Swapping side chains on a minibinder for a DUF6984 protein

A tryptophan on a strand of the target, with a phenylalanine on the loop just beyond it, marks the site studied here. The target is a DUF6984 domain-containing protein from Burkholderiaceae, possibly just one domain of it, and the binder is a three-helix minibinder of 63 residues. Every structure and every effect on binding described here is computed, not measured.

Target sequence: MIQILAEERKKLLRRMGELGNFPSIKLVLDENLIVEDLNDGGMGSFKIILPLEYQGKNTGQSAIDVVSEDVDGVMLIASLFLNERGFPCEVDIWKVDFSTLVRLPTTWELANFPRFPGSGTGENSC

Starting binder: MEKVRDPKKFERAMEFIKKIKDMGDDEALRALRSEVEYALENASEEDKEVLESMIEFLDELLQ

The two are predicted to dock like this:
Amino acid sequence: MIQILAEERKKLLRRMGELGNFPSIKLVLDENLIVEDLNDGGMGSFKIILPLEYQGKNTGQSAIDVVSEDVDGVMLIASLFLNERGFPCEVDIWKVDFSTLVRLPTTWELANFPRFPGSGTGENSC
Amino acid sequence: MEKVRDPKKFERAMEFIKKIKDMGDDEALRALRSEVEYALENASEEDKEVLESMIEFLDELLQ
């Protein structure tokens, strides 16, 4: 489905740009970005349809991976893909039990900092 | 609703896991393994096969 970038997805992109120091993300977030949902079993992955001047070939390698938790306590991994020009073109979201995303969280941290083995603990939701 | 098994999603998950291994962060791999094990305990029979396959892959990398 093609739609306008929702606020929760915008917060995710902004956080990835902050954590990975990708200033190109802030630049394109000033635009009216259009996204297309990917057919991934409802985990919330999306493609970013950039304005022509920013378009380029997807590199196929994630630039940063961040972790959060769905409201059912299951871990989520979000991976940002940049195109060859350095602009964001895809976000892949993997819910680790492969179930459908319930609600996209608003807080994300680097995937290299798991909290505790076996806990899956997130802090309180809003 | 019937859950769609997306083999591309599984491949992307494996790519992420390999990336963590290539970075040498075995602690992150062990933490991820624990999260998958937790998910397996609550999984439907349909999902258990995918999750068990992922645990086998993680164990191969952690050898």
């Amino acid at each position: 489905m093609i739609q306008i970038l929702a606020e929760e997805r915008k917060k995710l992109l902004r956080r990835m740009g902050e954590l990975g120091n990708f200033p190109s993300i802030k630049l394109v977030l000033d635009e009216n970005l259009i996204v297309e949902d990917l057919n991934d079993g409802g985990m919330g992955s999306f493609k970013i349809i950039l304005p022509l001047e920013y378009q380029g070939k997807n590199t196929g390698q994630s630039a940063i991976d961040v972790v959060s938790e769905d409201v059912d306590g299951v871990m989520l991994i979000a991976s940002l893909f940049l195109n060859e020009r350095g602009f964001p073109c895809e976000v892949d979201i993997w819910k680790v039990d492969f179930s459908t995303l319930v609600r996209l969280p608003t807080t994300w941290e680097l995937a290299n900092f798991p909290r505790f083995p076996g806990s899956g603990t997130g802090e309180n939701s809003c | 609703m019937e859950k769609v098994r997306d083999p591309k999603k599984f491949e992307r998950a494996m790519e992420f896991i390999k990336k963590i291994k290539d970075m040498g962060d075995d602690e992150a791999l062990r933490a991820l393994r624990s999260e998958v094990e937790y998910a397996l305990e609550n999984a439907s029979e349909e999902d258990k096969e995918v999750l068990e396959s992922m645990i086998e892959f993680l164990d191969e990398l952690l050898q």

In the starting model, the binder's first helix lays Lys9, Ala13 and Phe16 against the target's Trp94, while Lys9, Arg12 and Lys19 pair with acidic target residues. Binder Phe10, Val50, Leu51 and Met54 gather around the target's Phe98. Each round makes one swap in the parent sequence, meaning the best design so far, and is judged against it.

What does Phe16Leu do in the binder's first helix? Prediction: the swap is neutral, and the parent sequence stays. Phe16 lies against the target's Asp65, Ile77, Trp94 and Ala111, and leucine keeps all of these except Ala111. A smaller hydrophobic side chain apparently covers the patch well enough without an aromatic ring.

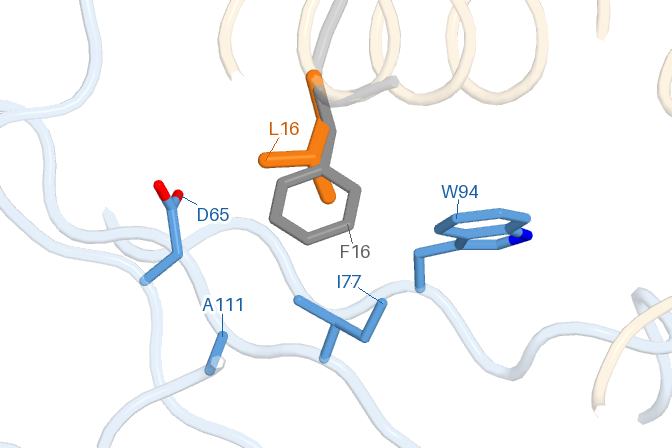
Phe16Leu with target Asp65, Ile77, Trp94 and Ala111, showing the old side chain in gray, the new one in orange and target residues in blue. Dashes in these pictures mark polar contacts in a single prediction; a bond that most other predictions lack is treated as absent in the text.

How does Ala31Leu, in the second helix, compare? Prediction: it ranks about level with the parent sequence and is not kept. Alanine only grazes the target's Pro114, and leucine finds no lasting contact, so the extra hydrophobic bulk seems to go unused.

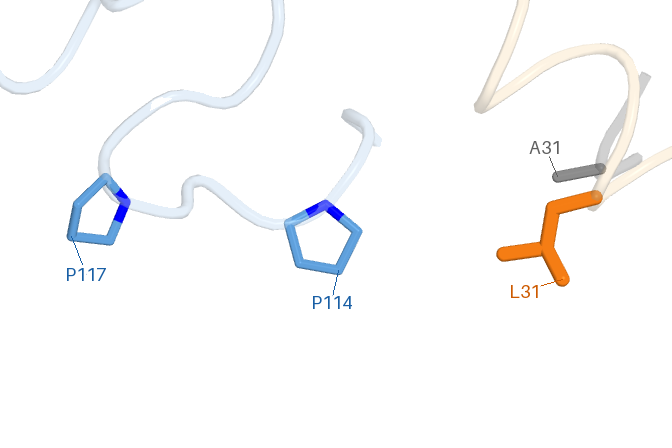
Ala31Leu with target Pro114 and Pro117.

What follows from Leu51Met in the third helix? Prediction: predicted affinity hardly moves, and leucine stays. Leucine rests on the target's Phe98, whereas the more flexible methionine settles against neighboring Asp97. This looks like an even trade of one contact for another.

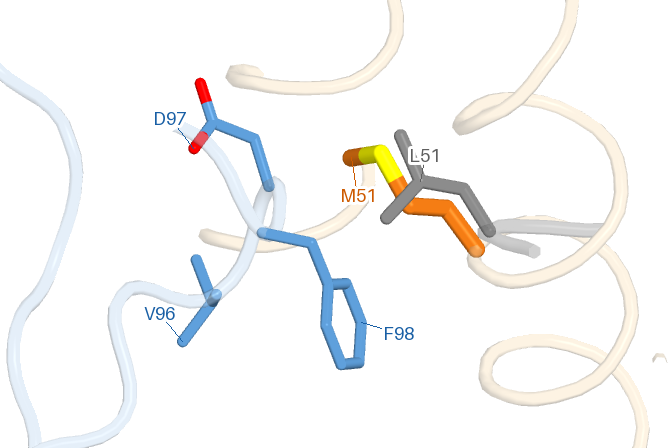
Leu51Met with target Val96, Asp97 and Phe98.

How does the design respond to Phe16His? Prediction: it scores below the parent sequence, so the swap is dropped. Histidine still touches the target's Trp94 and forms a hydrogen bond to Ser79, but gives up Asp65, Ile77 and Ala111. Binder Asp6 and Leu51 also lose their contacts with target Asp40 and Phe98. Since leucine is tolerated here, the likely lesson is that hydrophobic coverage matters more than a ring or an added hydrogen bond.

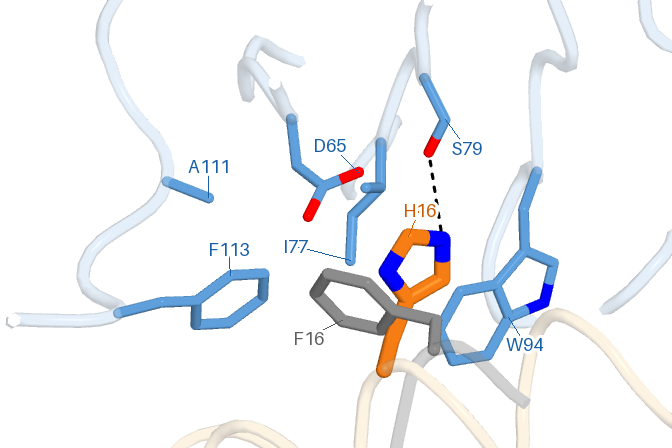
Phe16His with target Asp65, Ile77, Ser79, Trp94, Ala111 and Phe113.

What is the effect of Lys9Gln in the first helix? Prediction: predicted affinity falls, and lysine is retained. Lysine forms salt bridges with the target's Asp40 and Asp92, hydrogen-bonds to Ser45 and the Ile93 backbone, and lies along Met43, Trp94 and Phe98. Glutamine keeps the hydrogen bonds and still touches Asp40, but loses the salt bridges and the hydrophobic contacts, while binder Asp6 slips off Asp40. Both the positive charge and the long carbon chain probably matter, though this swap cannot separate them.

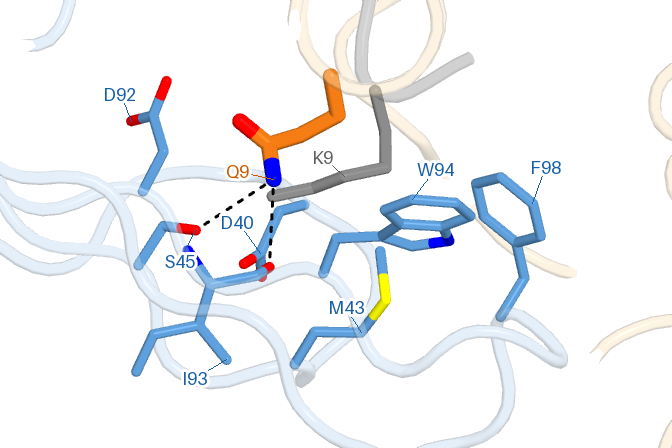
Lys9Gln with target Asp40, Met43, Ser45, Asp92, Ile93, Trp94 and Phe98.

Where does Asp6Ala, in the loop before the first helix, leave the design? Prediction: it scores about the same, and the parent sequence stands. The aspartate sits against the target's Asp40, an awkward pairing of like charges. Alanine only brushes Asp40, Gly41 and Phe98, and binder Lys8 gains a salt bridge to target Glu90. Together these changes bring no clear gain.

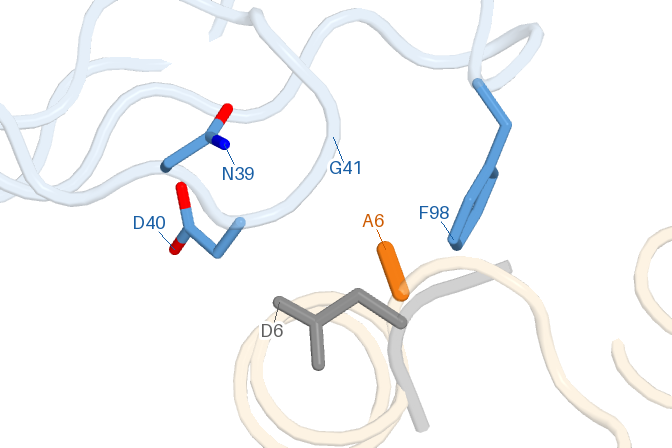
Asp6Ala with target Asn39, Asp40, Gly41 and Phe98.

What about Val4Ile in the same loop? Prediction: the swap is neutral and is set aside. Neither side chain holds a contact with the target, so the added carbon presumably has nothing to act on.

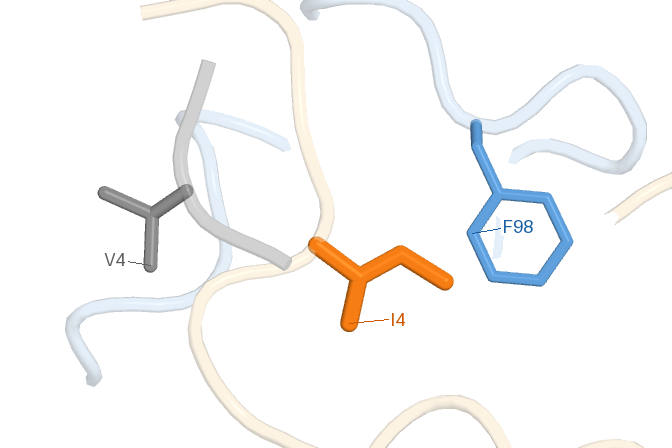
Val4Ile with target Phe98, the old binder laid onto the new pose.

How does Phe10Tyr fare in the first helix? Prediction: it ranks neither higher nor lower, and phenylalanine stays. Phe10 meets the target's Phe98, while tyrosine, with its added hydroxyl, has no consistent target contact. That suggests this meeting of aromatic rings contributes little.

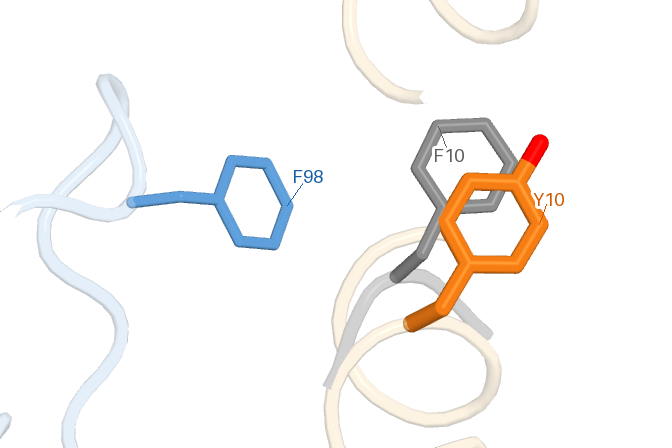
Phe10Tyr with target Phe98.

What happens with Leu51Trp? Prediction: the swap is deleterious and is discarded. Leucine fits against the target's Phe98, but with tryptophan the complex cannot be modelled reliably, so there are no new contacts to read. Because methionine is tolerated, a plausible guess is that the rigid double ring is too large for the space.

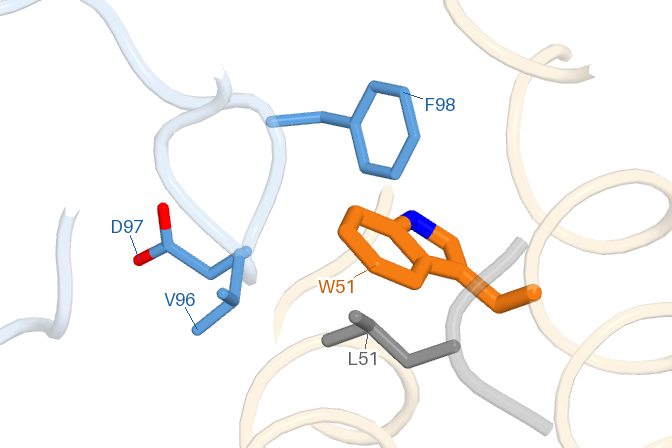
Leu51Trp with target Val96, Asp97 and Phe98.

What does Phe10Met change? Prediction: predicted affinity is essentially unchanged, as is the parent sequence. Methionine makes only glancing contact with the target's Phe98, where phenylalanine sits firmly. Taken with the tyrosine result, this implies that the interface does not depend on that contact.

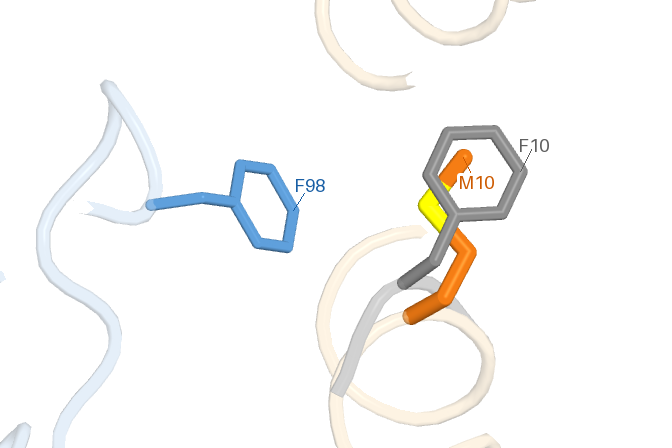
Phe10Met with target Phe98.

How does Met23Asn, late in the first helix, compare? Prediction: it scores level with the parent sequence and is not adopted. Methionine has no regular partner on the target, and asparagine just skims Arg115. The position appears peripheral enough to take either a hydrophobic or a polar residue.

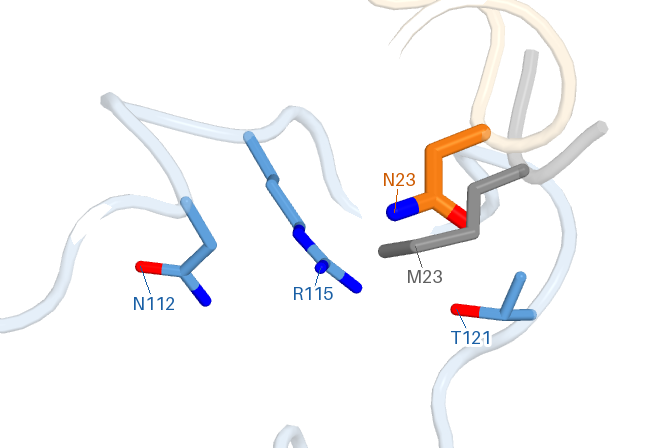
Met23Asn with target Asn112, Arg115 and Thr121.

What comes of Leu51Thr? Prediction: predicted affinity rises, and this design becomes the parent sequence. Threonine gives up leucine's contact with the target's Phe98, sits against Asp97 and hydrogen-bonds to its backbone. Binder Val36, Ala39 and Asp47 also gain contacts with target Val96, Val74 and Ser99, respectively. Methionine reaches Asp97 without benefit, so touching that residue seems insufficient. The hydrogen bond, together with a small side chain that may let the binder settle closer, is the likelier explanation, and it fits the poor result for tryptophan.

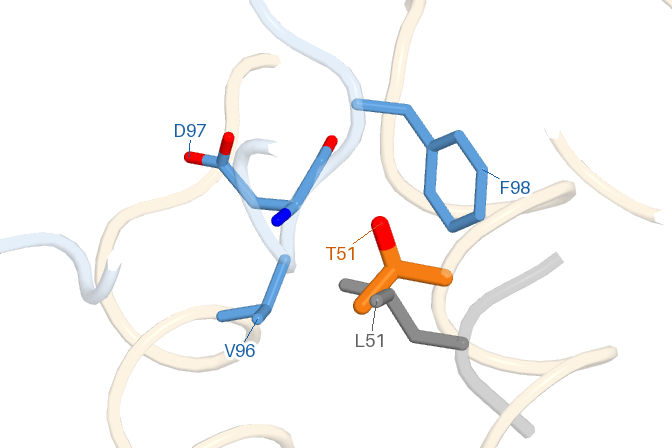
Leu51Thr with target Val96, Asp97 and Phe98.

With Thr51 in place, what does Ala28Gly do in the second helix? Prediction: the swap is neutral, so alanine remains. Its methyl group lies on the target's Phe113 and Pro114, whereas glycine only grazes Phe113. Elsewhere, binder Arg5 gains a hydrogen bond to the backbone of target Phe98. Either the lost contact is minor or the gain offsets it.

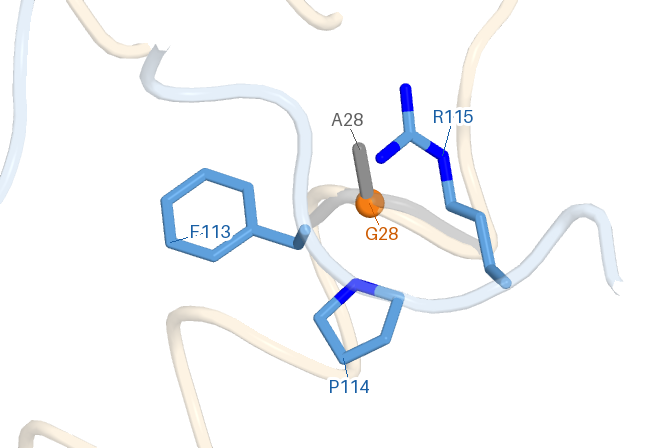
Ala28Gly with target Phe113, Pro114 and Arg115.

What is the effect of Ser44Pro, in the loop leading into the third helix? Prediction: the design scores far above the parent sequence and replaces it. Serine makes no sustained target contact, but proline rests against Ser99. Binder Ala43 now also meets target Asp97, and binder Asp47 reaches Phe98. Proline restricts the backbone, so it may hold this turn in a shape that matches the target's loop, which would explain why its neighbors gain contacts too.

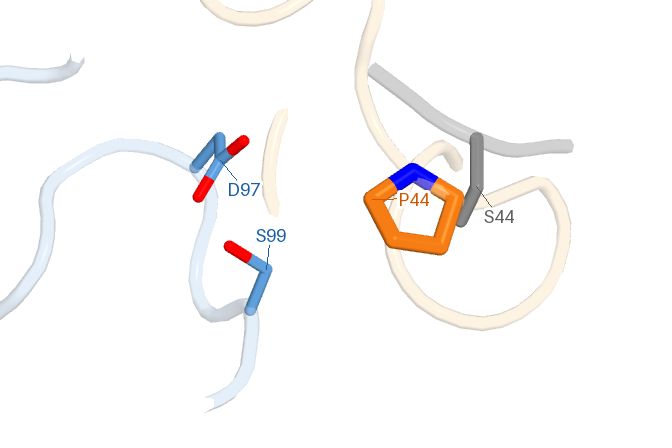
Ser44Pro with target Asp97 and Ser99.

On a parent sequence carrying Pro44 and Thr51, how does Asp47His fare in the third helix? Prediction: it ranks lower, and aspartate is kept. Both side chains touch the target's Phe98 and Ser99, and histidine adds a hydrogen bond to the Phe98 backbone. Binder Glu27 picks up target Pro114, but binder Ala43 loses Asp97. The larger ring may disturb the fit of the adjoining turn, although the contacts alone do not clearly account for the drop.

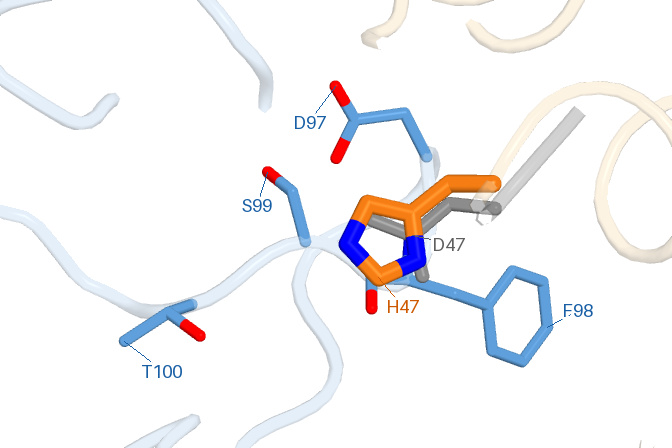
Asp47His with target Asp97, Phe98, Ser99 and Thr100.

What does Asp25Asn do in the loop between the first two helices? Prediction: predicted affinity is lower, and the swap is rejected. Neither residue maintains contact with the target, so the interface offers no explanation. The aspartate's charge might help stabilize the binder's own fold, but that is conjecture.

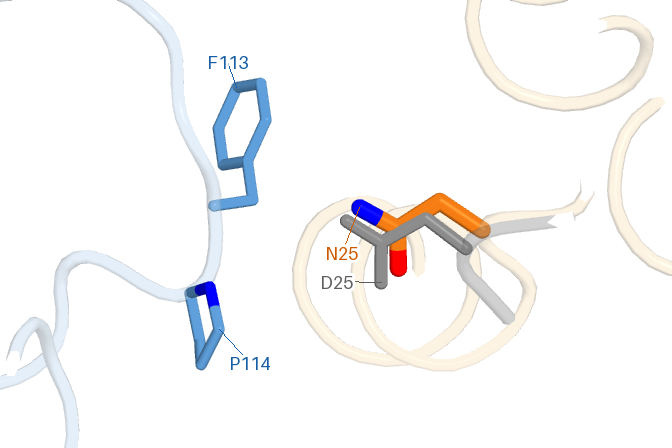
Asp25Asn with target Phe113 and Pro114.

How does the design respond to Ile20Phe in the first helix? Prediction: the swap is beneficial and joins the parent sequence. Isoleucine has no stable hold on the target, while phenylalanine reaches Phe113. Binder Glu27 and Ala31 gain contact with target Pro114, though binder Val36 loses Val96. The longer aromatic side chain probably helps by extending the hydrophobic interface onto this target loop.

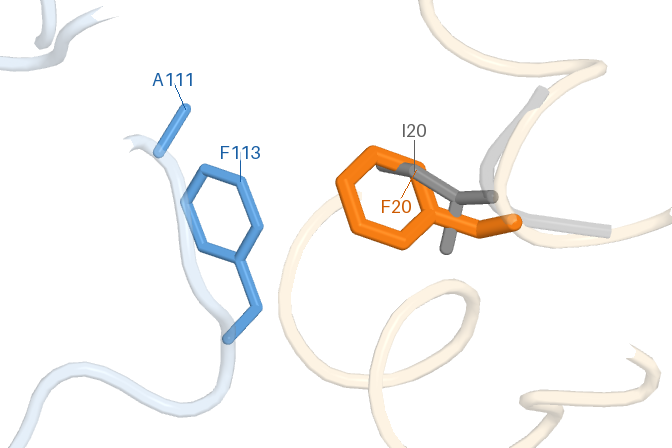
Ile20Phe with target Ala111 and Phe113.

What follows from Glu27Thr in the second helix? Prediction: it ranks about the same, and glutamate stays. Both side chains lie against the target's Pro114, which suggests that this contact needs neither a negative charge nor a long reach.

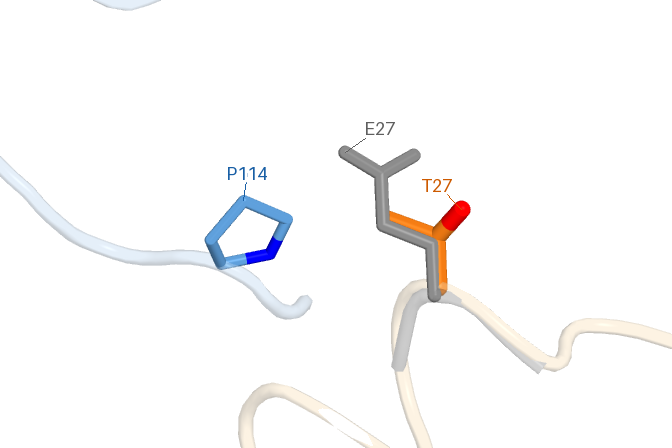
Glu27Thr with target Pro114.

The best design overall carries Ile20Phe/Ser44Pro/Leu51Thr. It scores far above the starting binder, and its interface is modelled with confidence.

Final binder: MEKVRDPKKFERAMEFIKKFKDMGDDEALRALRSEVEYALENAPEEDKEVTESMIEFLDELLQ

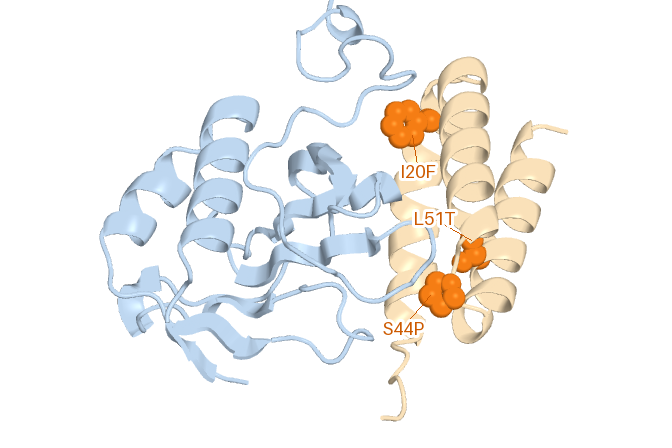
The whole final complex, with the target in pale blue, the binder in pale orange and the side chains that differ from the start as orange spheres.

The predictions favor a binder that covers the target's Trp94 and engages the acidic residues around it. Binder position 9 does best with lysine, whose charge reaches target Asp40 and Asp92 while its chain runs along the nearby hydrophobic residues. Position 16 calls for a hydrophobic side chain, phenylalanine or leucine, over target Ile77 and Trp94, and phenylalanine at position 20 extends that surface to target Phe113. Binder Arg12 and Lys19 keep salt bridges to the target's Glu90, Asp92 and Asp65, and binder Met54 spans target Trp94 and Phe98, but these positions are untested.

Along the target loop from Asp97 to Ser99, the predictions favor compact side chains: proline at binder position 44, aspartate at 47, and threonine at 51, where it can hydrogen-bond to the target backbone. Binder positions 4, 6, 10, 23, 27, 28 and 31 tolerate the swaps tried. The changes to avoid, each predicted to be deleterious, are glutamine at 9, histidine at 16 or 47, tryptophan at 51 and, for reasons the contacts do not reveal, asparagine at 25.